A phenylalanine on one helix of the target, ringed by aromatic side chains from the starting binder, marked one edge of the site. The target was a bacterial starvation-inducible DNA-binding protein, and the binder was an 86-residue helical minibinder. All structures and effects on binding described here came from a model that predicted each complex and assessed its interface, and none was measured.

Target sequence: MKNIINNEAKLKIVDLLNPILADEFVFYTKVRNYHWNVTGPNFFGLHATFEKIYDELAEDIDAIAERIRALDSKAPGTLKEFLKLTSLTEEVGVYPRQSEMVQNIINDFETISNEINSAAHKIQNEFNDEVTAGFLYGMIEKYQKTLWMLKSSLVKN

Starting binder sequence: DLSHLSPRERRRVLRRRAFRERFAPYKEYYENRGRGPDGRPVTEEQLDWFYIVLYLFNKDSDDPAEREEGQRAMEELRRRKERRNR

Modelled complex:
């Protein structure tokens, strides 16, 4: 039996996805900024790791936008819209040390994962959109693996 | 070979190829616990990041041998973490 989603429910689901898209884009921008500016003894590993992370975030951004379009809505697509919707913060002119960059990325992954989890539960339980909820749960699983890897890299002195 | 792929799939393949060309000289150094490209000995922290990179770039490869290499990197990182926590 297929889930049937009416137009009012589609709009409410999109309202949950829009902030996630914005957070993904702001996070992508932060990781890209760190990729450009990282220095220190672990440069090779961190530079490559940050590159892989923001490349995957770019794919996730596209996937979320495509999901919004599949729900018959326009996706937000401007920096002004993203900054209005995001729950993440930006620190202009701040260039953290390597370990702080990694910790900031961990914190943002956790923030975004919690938002996605909350949205996925609402979408599943209130709107019965199993396709969108399943998509979101898949993103969480991927992020949890990345989080474990990043946390394993932190040096315990 | 790439003409049958979507633009998104093509980007993934090209990025993996570029990574492998860039990574190959460092892989030999790290696996042998020798010196890095700057001539300095590889540190334990650098080795951890090497395994993270190896996992991240191989985990979604179309080549099963590359996926297995990524899985082994994850397992080695787990063993290294366990040794430090003991």
């Amino acid at each position: 039996m297929k889930n049937i989603i009416n137009n009012e429910a589609k709009l409410k689901i999109v309202d949950l996805l829009n902030p996630i898209l914005a957070d993904e884009f702001v996070f992508y921008t932060k990781v890209r900024n760190y990729h450009w500016n990282v220095t220190g003894p672990n440069f090779f590993g961190l530079h490559a790791t940050f590159e892989k992370i923001y490349d995957e975030l770019a794919e996730d951004i596209d996937a979320i936008a495509e999901r919004i379009r599949a729900l018959d809505s326009k996706a937000p697509g401007t920096l002004k819209e993203f900054l209005k919707l995001t729950s993440l913060t930006e620190e202009v002119g701040v260039y953290p040390r390597q370990s702080e960059m990694v910790q900031n990325i961990i914190n943002d992954f956790e923030t975004i994962s919690n938002e996605i989890n909350s949205a996925a539960h609402k979408i599943q339980n209130e709107f019965n959109d199993e396709v969108t909820a399943g998509f979101l749960y898949g993103m969480i699983e991927k992020y949890q693996k990345t989080l474990w890897m990043l946390k394993s890299s932190l040096v315990k002195n | 070979d790439l003409s049958h792929l979507s633009p998104r799939e093509r980007r993934r393949v090209l990025r993996r190829r570029a990574f492998r060309e860039r990574f190959a000289p460092y892989k030999e150094y790290y696996e042998n616990r020798g010196r890095g490209p700057d001539g300095r000995p590889v540190t334990e922290e650098q080795l951890d990041w090497f395994y993270i990179v190896l996992y991240l770039f191989n985990k979604d490869s179309d080549d099963p041998a590359e996926r297995e290499e990524g899985q082994r990197a994850m397992e080695e990182l787990r063993r290294r973490k366990e040794r430090r926590n003991r």

The binder's first helix faced that phenylalanine, Phe44, and the target's acidic Glu51, Asp55 and Glu59. Its second helix set Trp49 among the target's Gly45, Leu46, Thr49, Val102 and Leu150, and its third lay against the target's Trp148, Met149 and Ser152. Each round mutated the template, meaning the best design so far, and was compared with it.

Round 1 introduced p.Ile52Ala + p.Val53Ala + p.Arg78Met, which was predicted to leave binding about the same. In the binder's second helix, Ala52 kept the target's Met149 but no longer reached Ser153, and Ala53 only grazed the target's Gly45 and Ala48, where valine had fitted closely. Met78, in the third helix, lay on the target's Trp148 as arginine had. The thinner packing seemed tolerable in this combination, and the starting design remained the template.

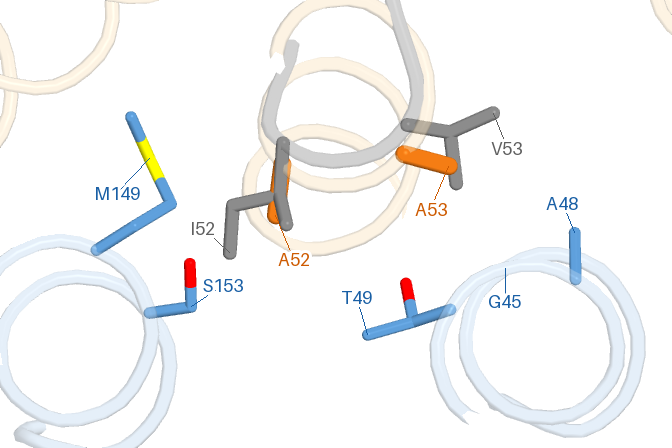
The p.Ile52Ala and p.Val53Ala mutations with the target's Gly45, Ala48, Thr49, Met149 and Ser153, with old side chains in gray, new ones in orange and target residues in blue. Only one of the repeated predictions is pictured each time, with dashes for its possible hydrogen bonds; the description keeps to bonds found in a majority of the models.

In round 2, p.Tyr51His made no appreciable difference to expected affinity. The tyrosine, in the binder's second helix, had only brushed the target's Met149, and histidine found no lasting partner. There was probably little to lose here, and the template was unchanged.

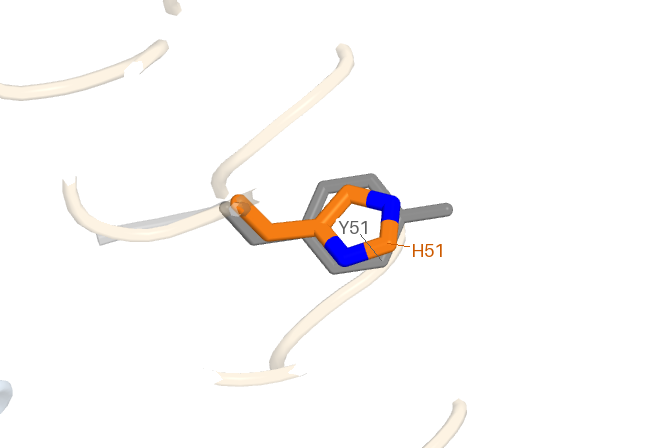
The p.Tyr51His mutation, with no target residue near enough to be drawn.

With p.Met74Leu in round 3, the binder was about as likely to bind, by the model. This third-helix position traded the target's Lys145 for Trp148 while staying on Met149. One medium-sized hydrophobic side chain apparently served as well as the other, and methionine was retained.

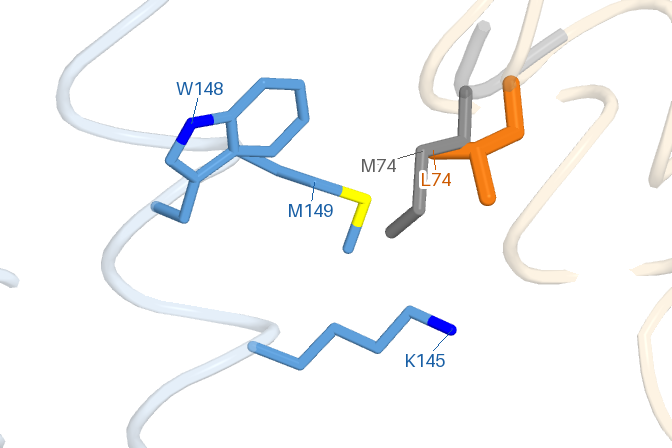
The p.Met74Leu mutation beside the target's Lys145, Trp148 and Met149.

Round 4 tested p.Leu56Val, which was expected to reduce affinity. Leucine had reached from the binder's second helix to the target's Thr49, and with valine the model could not place the binder reliably. Valine is shorter and branches next to the backbone, so lost reach or a less stable helix could have been responsible. The template kept leucine.

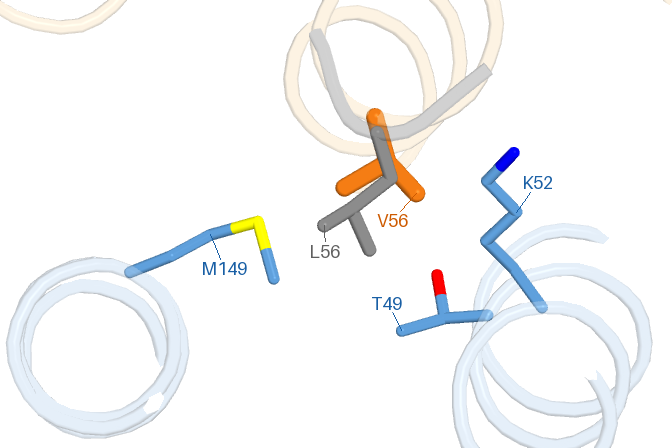
The p.Leu56Val mutation with the target's Thr49, Lys52 and Met149.

Round 5 combined p.Tyr30Ala + p.Tyr55Arg + p.Phe57Pro and was predicted to diminish binding. In the template, the binder's Tyr30 (first helix) had rested on the target's Phe44, while Tyr55 and Phe57 (second helix) had covered the target's Lys145 and Met149, and Ala48 and Lys52, respectively. The variant had no dependable docking arrangement and was dropped. Losing aromatic surface and putting proline into a helix were both plausible causes, but they could not be separated.

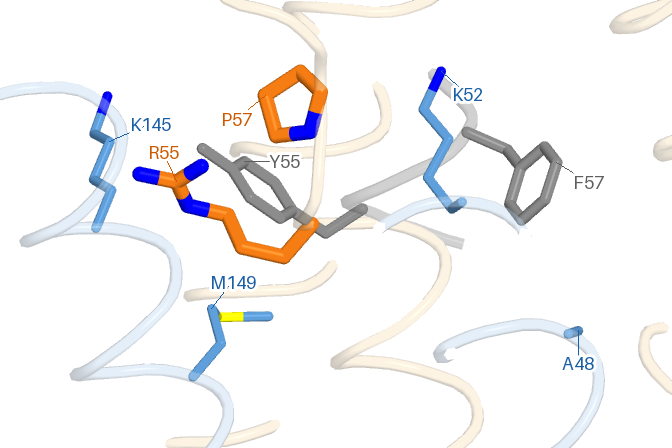
The p.Phe57Pro and p.Tyr55Arg mutations, laid onto the earlier design's pose, with the target's Ala48, Lys52, Lys145 and Met149.

For p.Arg15Lys in round 6, predicted binding held level. Lysine preserved the salt bridge from the binder's first helix to the target's Asp55, though without arginine's close packing. A positive charge seemed to suffice, and the template stayed as it was.

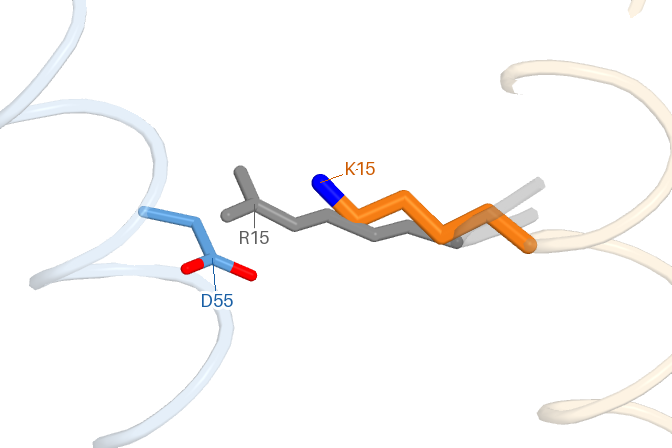
The p.Arg15Lys mutation opposite the target's Asp55.

Round 7 brought p.Phe57Trp, which was expected to enhance affinity greatly. Phenylalanine, in the binder's second helix, had lain against the target's Ala48 and Lys52. Tryptophan spread across the target's Glu51 and Lys52 and formed a hydrogen bond to the backbone of Ala48. The indole probably suited this spot because its broad face can cover the carbon stems of charged side chains, while its NH offers a donor that phenylalanine lacks. The binder's Tyr30 lost contact with the target's Phe44, but the variant became the template.

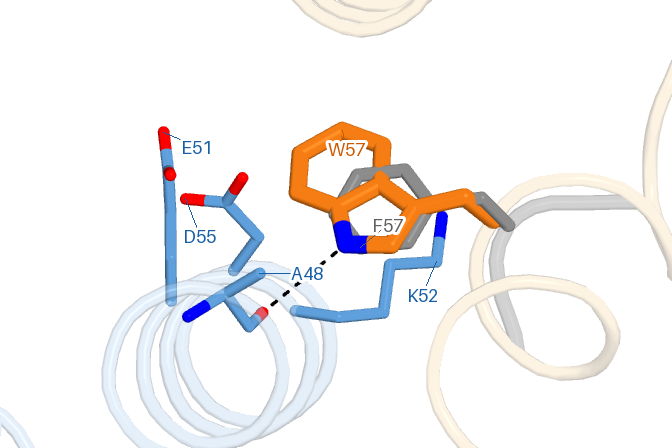
The p.Phe57Trp mutation with the target's Ala48, Glu51, Lys52 and Asp55.

In round 8, p.Arg8Asn + p.Arg12Lys + p.Asn85His left expected affinity essentially unchanged. In the binder's first helix, Asn8 gave up the salt bridge that arginine made to the target's Glu66 in this template, while Lys12 maintained the one to Glu59. Position 85, in the third helix, had no steady partner before or after. The outlying Glu66 pairing therefore looked dispensable, and none of these mutations was carried forward.

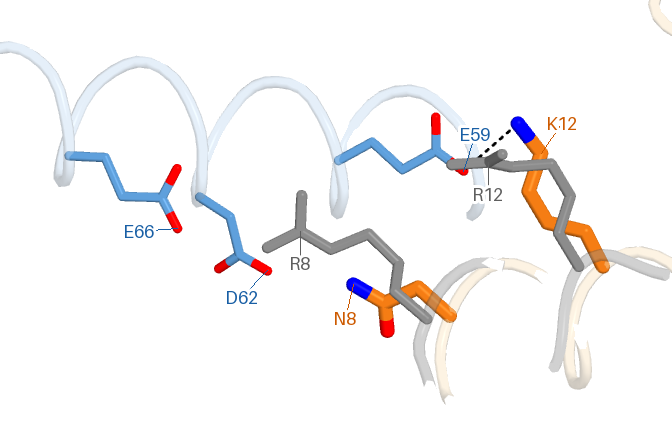
The p.Arg12Lys and p.Arg8Asn mutations near the target's Glu59, Asp62 and Glu66.

Round 9 made p.Val13Ala + p.Ala18Ile + p.Phe23Tyr, and the result was more likely to bind, by the model. All three lay in the binder's first helix. Position 13 stayed clear of the target, and Ile18 just skimmed the target's Glu51. Tyr23 kept phenylalanine's contact with the target's Phe44, added Ala48 and hydrogen-bonded to Glu51, as suits a ring with a polar tip between nonpolar and acidic surfaces. The binder's Tyr30 also returned to Phe44, and its Arg15 gained the target's Lys52 and Glu59 as Arg8 and Arg12 lost their salt bridges. Tyr23 was the likeliest contributor, though this round did not isolate it, and all three mutations entered the template.

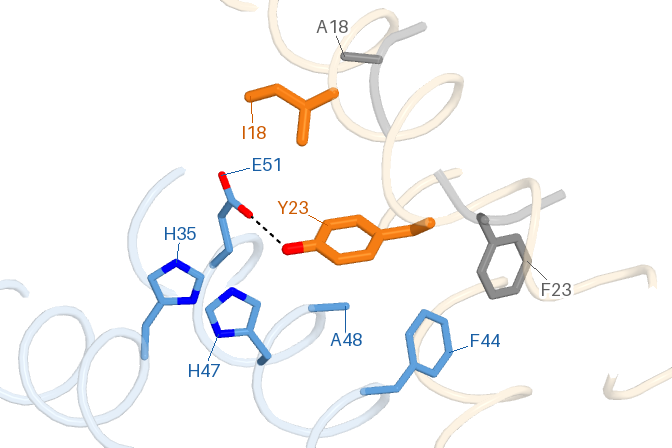
The p.Phe23Tyr and p.Ala18Ile mutations with the target's His35, Phe44, His47, Ala48 and Glu51.

Round 10, p.Ile18Leu + p.Arg22Gln + p.Phe50Tyr, was predicted to diminish binding sharply. In the binder's first helix, Leu18 lost the faint contact with the target's Glu51, and neutral Gln22 lost the salt bridge to it. In the second helix, Phe50 had been resting on the target's Phe44, but tyrosine did not, perhaps because its hydroxyl fitted poorly there. The binder's Leu56 also lost a backbone hydrogen bond to the target's Lys52, and Arg15 lost its new partners. No single mutation could be blamed, and the variant was set aside.

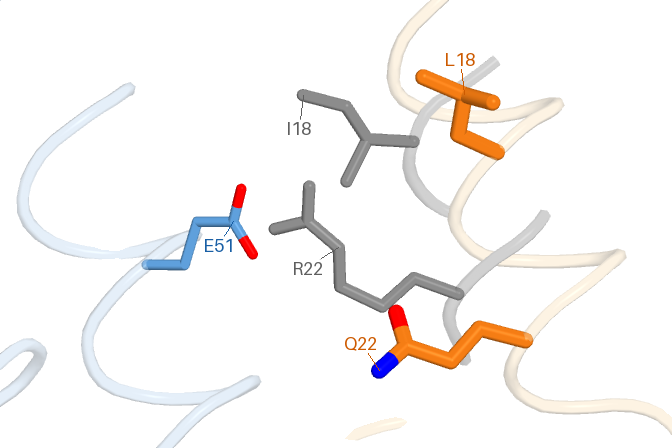
The p.Arg22Gln and p.Ile18Leu mutations beside the target's Glu51.

After p.Arg11Tyr + p.Phe50Ile + p.Asp60Gln in round 11, the binder was far less likely to bind, by the model. Arg11, in its first helix, had touched the target's Glu59 and paired with Asp62, whereas tyrosine hydrogen-bonded to Asp55. Ile50 failed to hold the target's Phe44, possibly because its early branch changed its reach. In the loop after the binder's second helix, Gln60 removed an unfavorable approach to the target's Glu56 but also a salt bridge to Lys52. Losing both charge pairing and nonpolar cover may have outweighed the gains, and the template was retained.

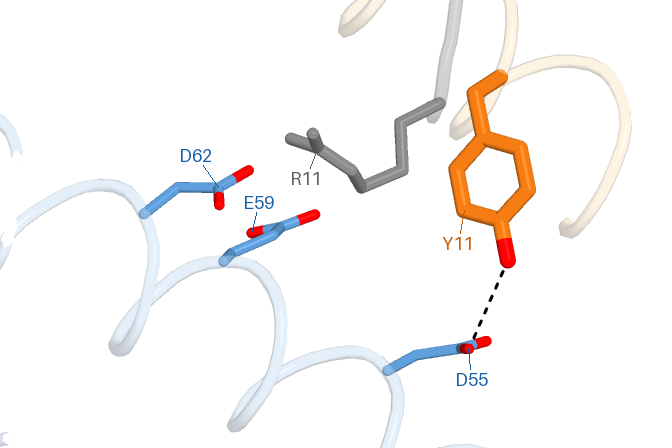
The p.Arg11Tyr mutation with the target's Asp55, Glu59 and Asp62.

Round 12 tried p.Tyr23Leu, which was expected to reduce affinity. Leucine still reached the target's Phe44 but lost Ala48 and the hydrogen bond to Glu51, and the binder's Tyr30 slipped off Phe44. This single mutation suggested that hydrophobic contact alone could not replace tyrosine's ring and hydroxyl, so Tyr23 stayed.

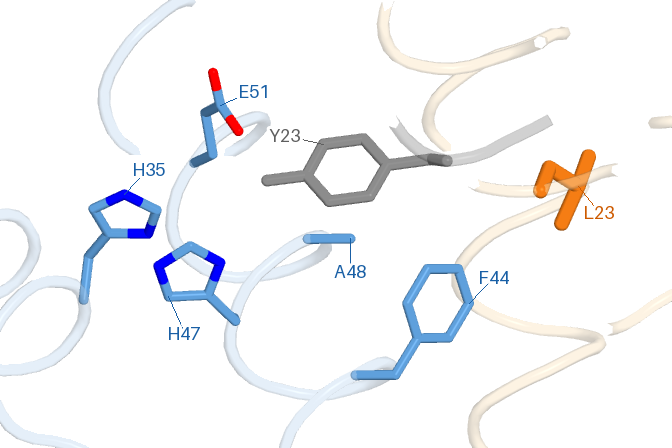
The p.Tyr23Leu mutation with the target's His35, Phe44, His47, Ala48 and Glu51.

A large drop in affinity was expected for round 13, p.Arg22Lys + p.Ile52Leu + p.Leu56Pro. In the template, the binder's Arg22 had paired with the target's Glu51, Ile52 had touched the target's Met149, and Leu56 had lain against the target's Thr49 and Lys52. The model settled on no convincing complex for the variant. Helix-breaking proline was the chief suspect, since the other substitutions were conservative and even valine had been unfavorable at position 56. None was adopted.

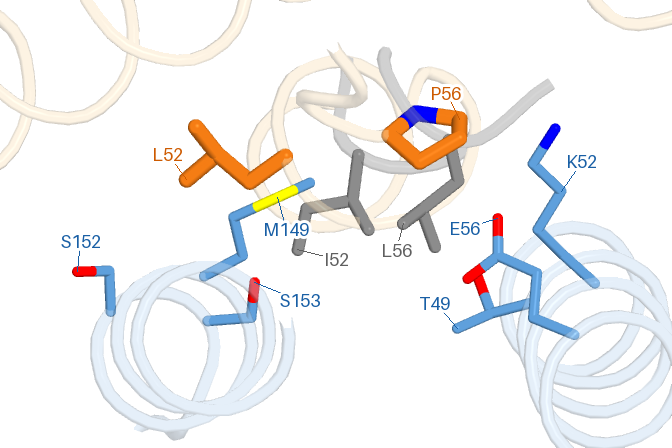
The p.Leu56Pro and p.Ile52Leu mutations with the target's Thr49, Lys52, Glu56, Met149, Ser152 and Ser153.

In round 14, p.Met74Gln was predicted to have no real effect on binding. Glutamine touched the target's Met149 just as methionine had. Together with the leucine variant, this suggested that a similarly sized side chain could be polar or nonpolar at this third-helix position. The template did not change.

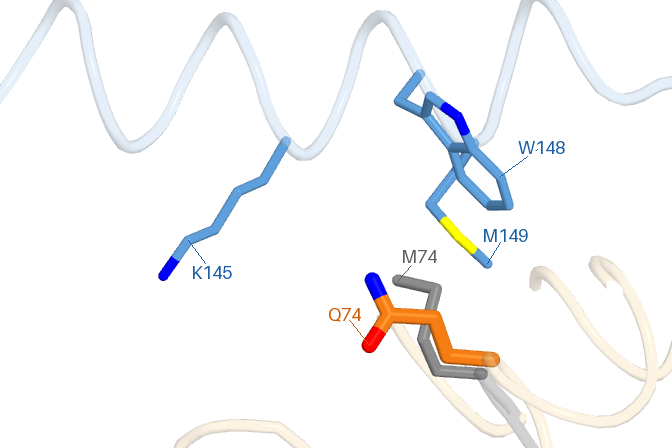
The p.Met74Gln mutation beside the target's Lys145, Trp148 and Met149.

Round 15 paired p.Arg20Val + p.Phe50Leu and was predicted to boost binding. Position 20, in the binder's first helix, engaged the target in neither form. Leu50 kept the contact with the target's Phe44 that the tyrosine and isoleucine variants had lost. The binder's Val53 now reached Phe44 too, and its Leu77 met the target's Ser152. Leucine may have allowed a closer fit, although its effect was not separated from that of Val20. The binder's Arg22 lost its salt bridge to the target's Glu51, so that pairing appeared inessential. Both mutations joined the template.

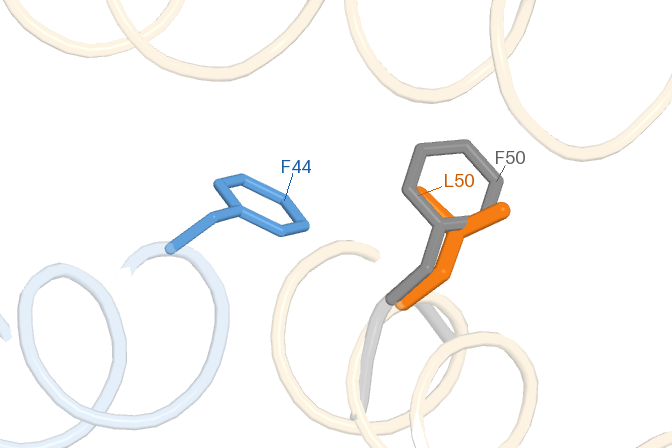
The p.Phe50Leu mutation against the target's Phe44.

In round 16, p.Tyr26Val + p.Met74Tyr was expected to reduce affinity severely. Tyr74 covered the target's Lys145, Trp148 and Met149, where methionine had only grazed Trp148 in this template. However, Val26 in the first helix lost tyrosine's hold on the target's Phe44, and the binder's Tyr30 and Leu50 came away from it as well. The uncovering of Phe44 was the likelier cause, although the bulky Tyr74 could also have shifted the binder. The variant was discarded.

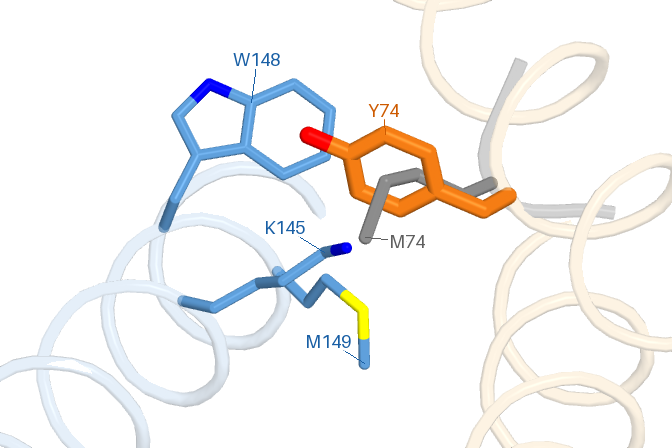
The p.Met74Tyr mutation with the target's Lys145, Trp148 and Met149.

The best design overall was the template from round 15, carrying p.Val13Ala + p.Ala18Ile + p.Arg20Val + p.Phe23Tyr + p.Phe50Leu + p.Phe57Trp. It had a confidently modelled interface and was far more likely to bind than the starting design, by the model.

Final binder sequence: DLSHLSPRERRRALRRRIFVERYAPYKEYYENRGRGPDGRPVTEEQLDWLYIVLYLWNKDSDDPAEREEGQRAMEELRRRKERRNR

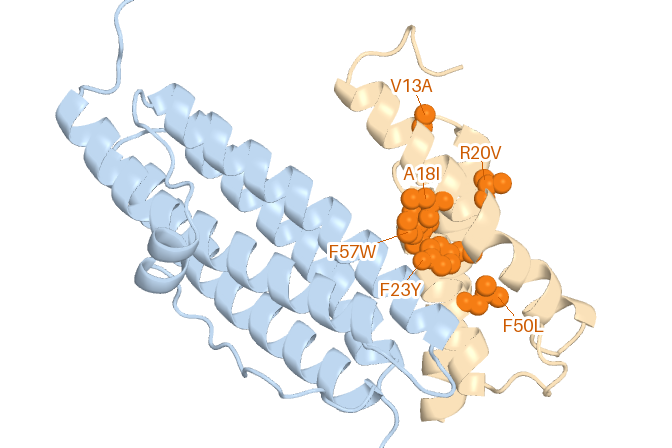
The whole final complex, with the target in pale blue, the binder in pale orange and the side chains that differ from the start as orange spheres.

The predictions favored a binder that enclosed the target's Phe44 with aromatic and aliphatic side chains, here Tyr23, Tyr26, Tyr30, Leu50 and Val53. Beside that cluster, they favored rings able to donate a hydrogen bond: Trp57 to the backbone of the target's Ala48, and Tyr23 to the target's Glu51. Leucine was preferred at binder position 56, against the target's Thr49 and Lys52. The binder's Trp49 stayed at the center of the modelled interface, but it was never mutated, so its importance was untested.

Elsewhere the predictions were more permissive, accepting arginine or lysine opposite the target's Asp55 and Glu59, and methionine, leucine or glutamine at binder position 74. They disfavored valine at binder position 56 and leucine at 23, along with combinations that put proline in the second helix, stripped cover from the target's Phe44 or removed the salt bridge from the binder's Asp60 to the target's Lys52.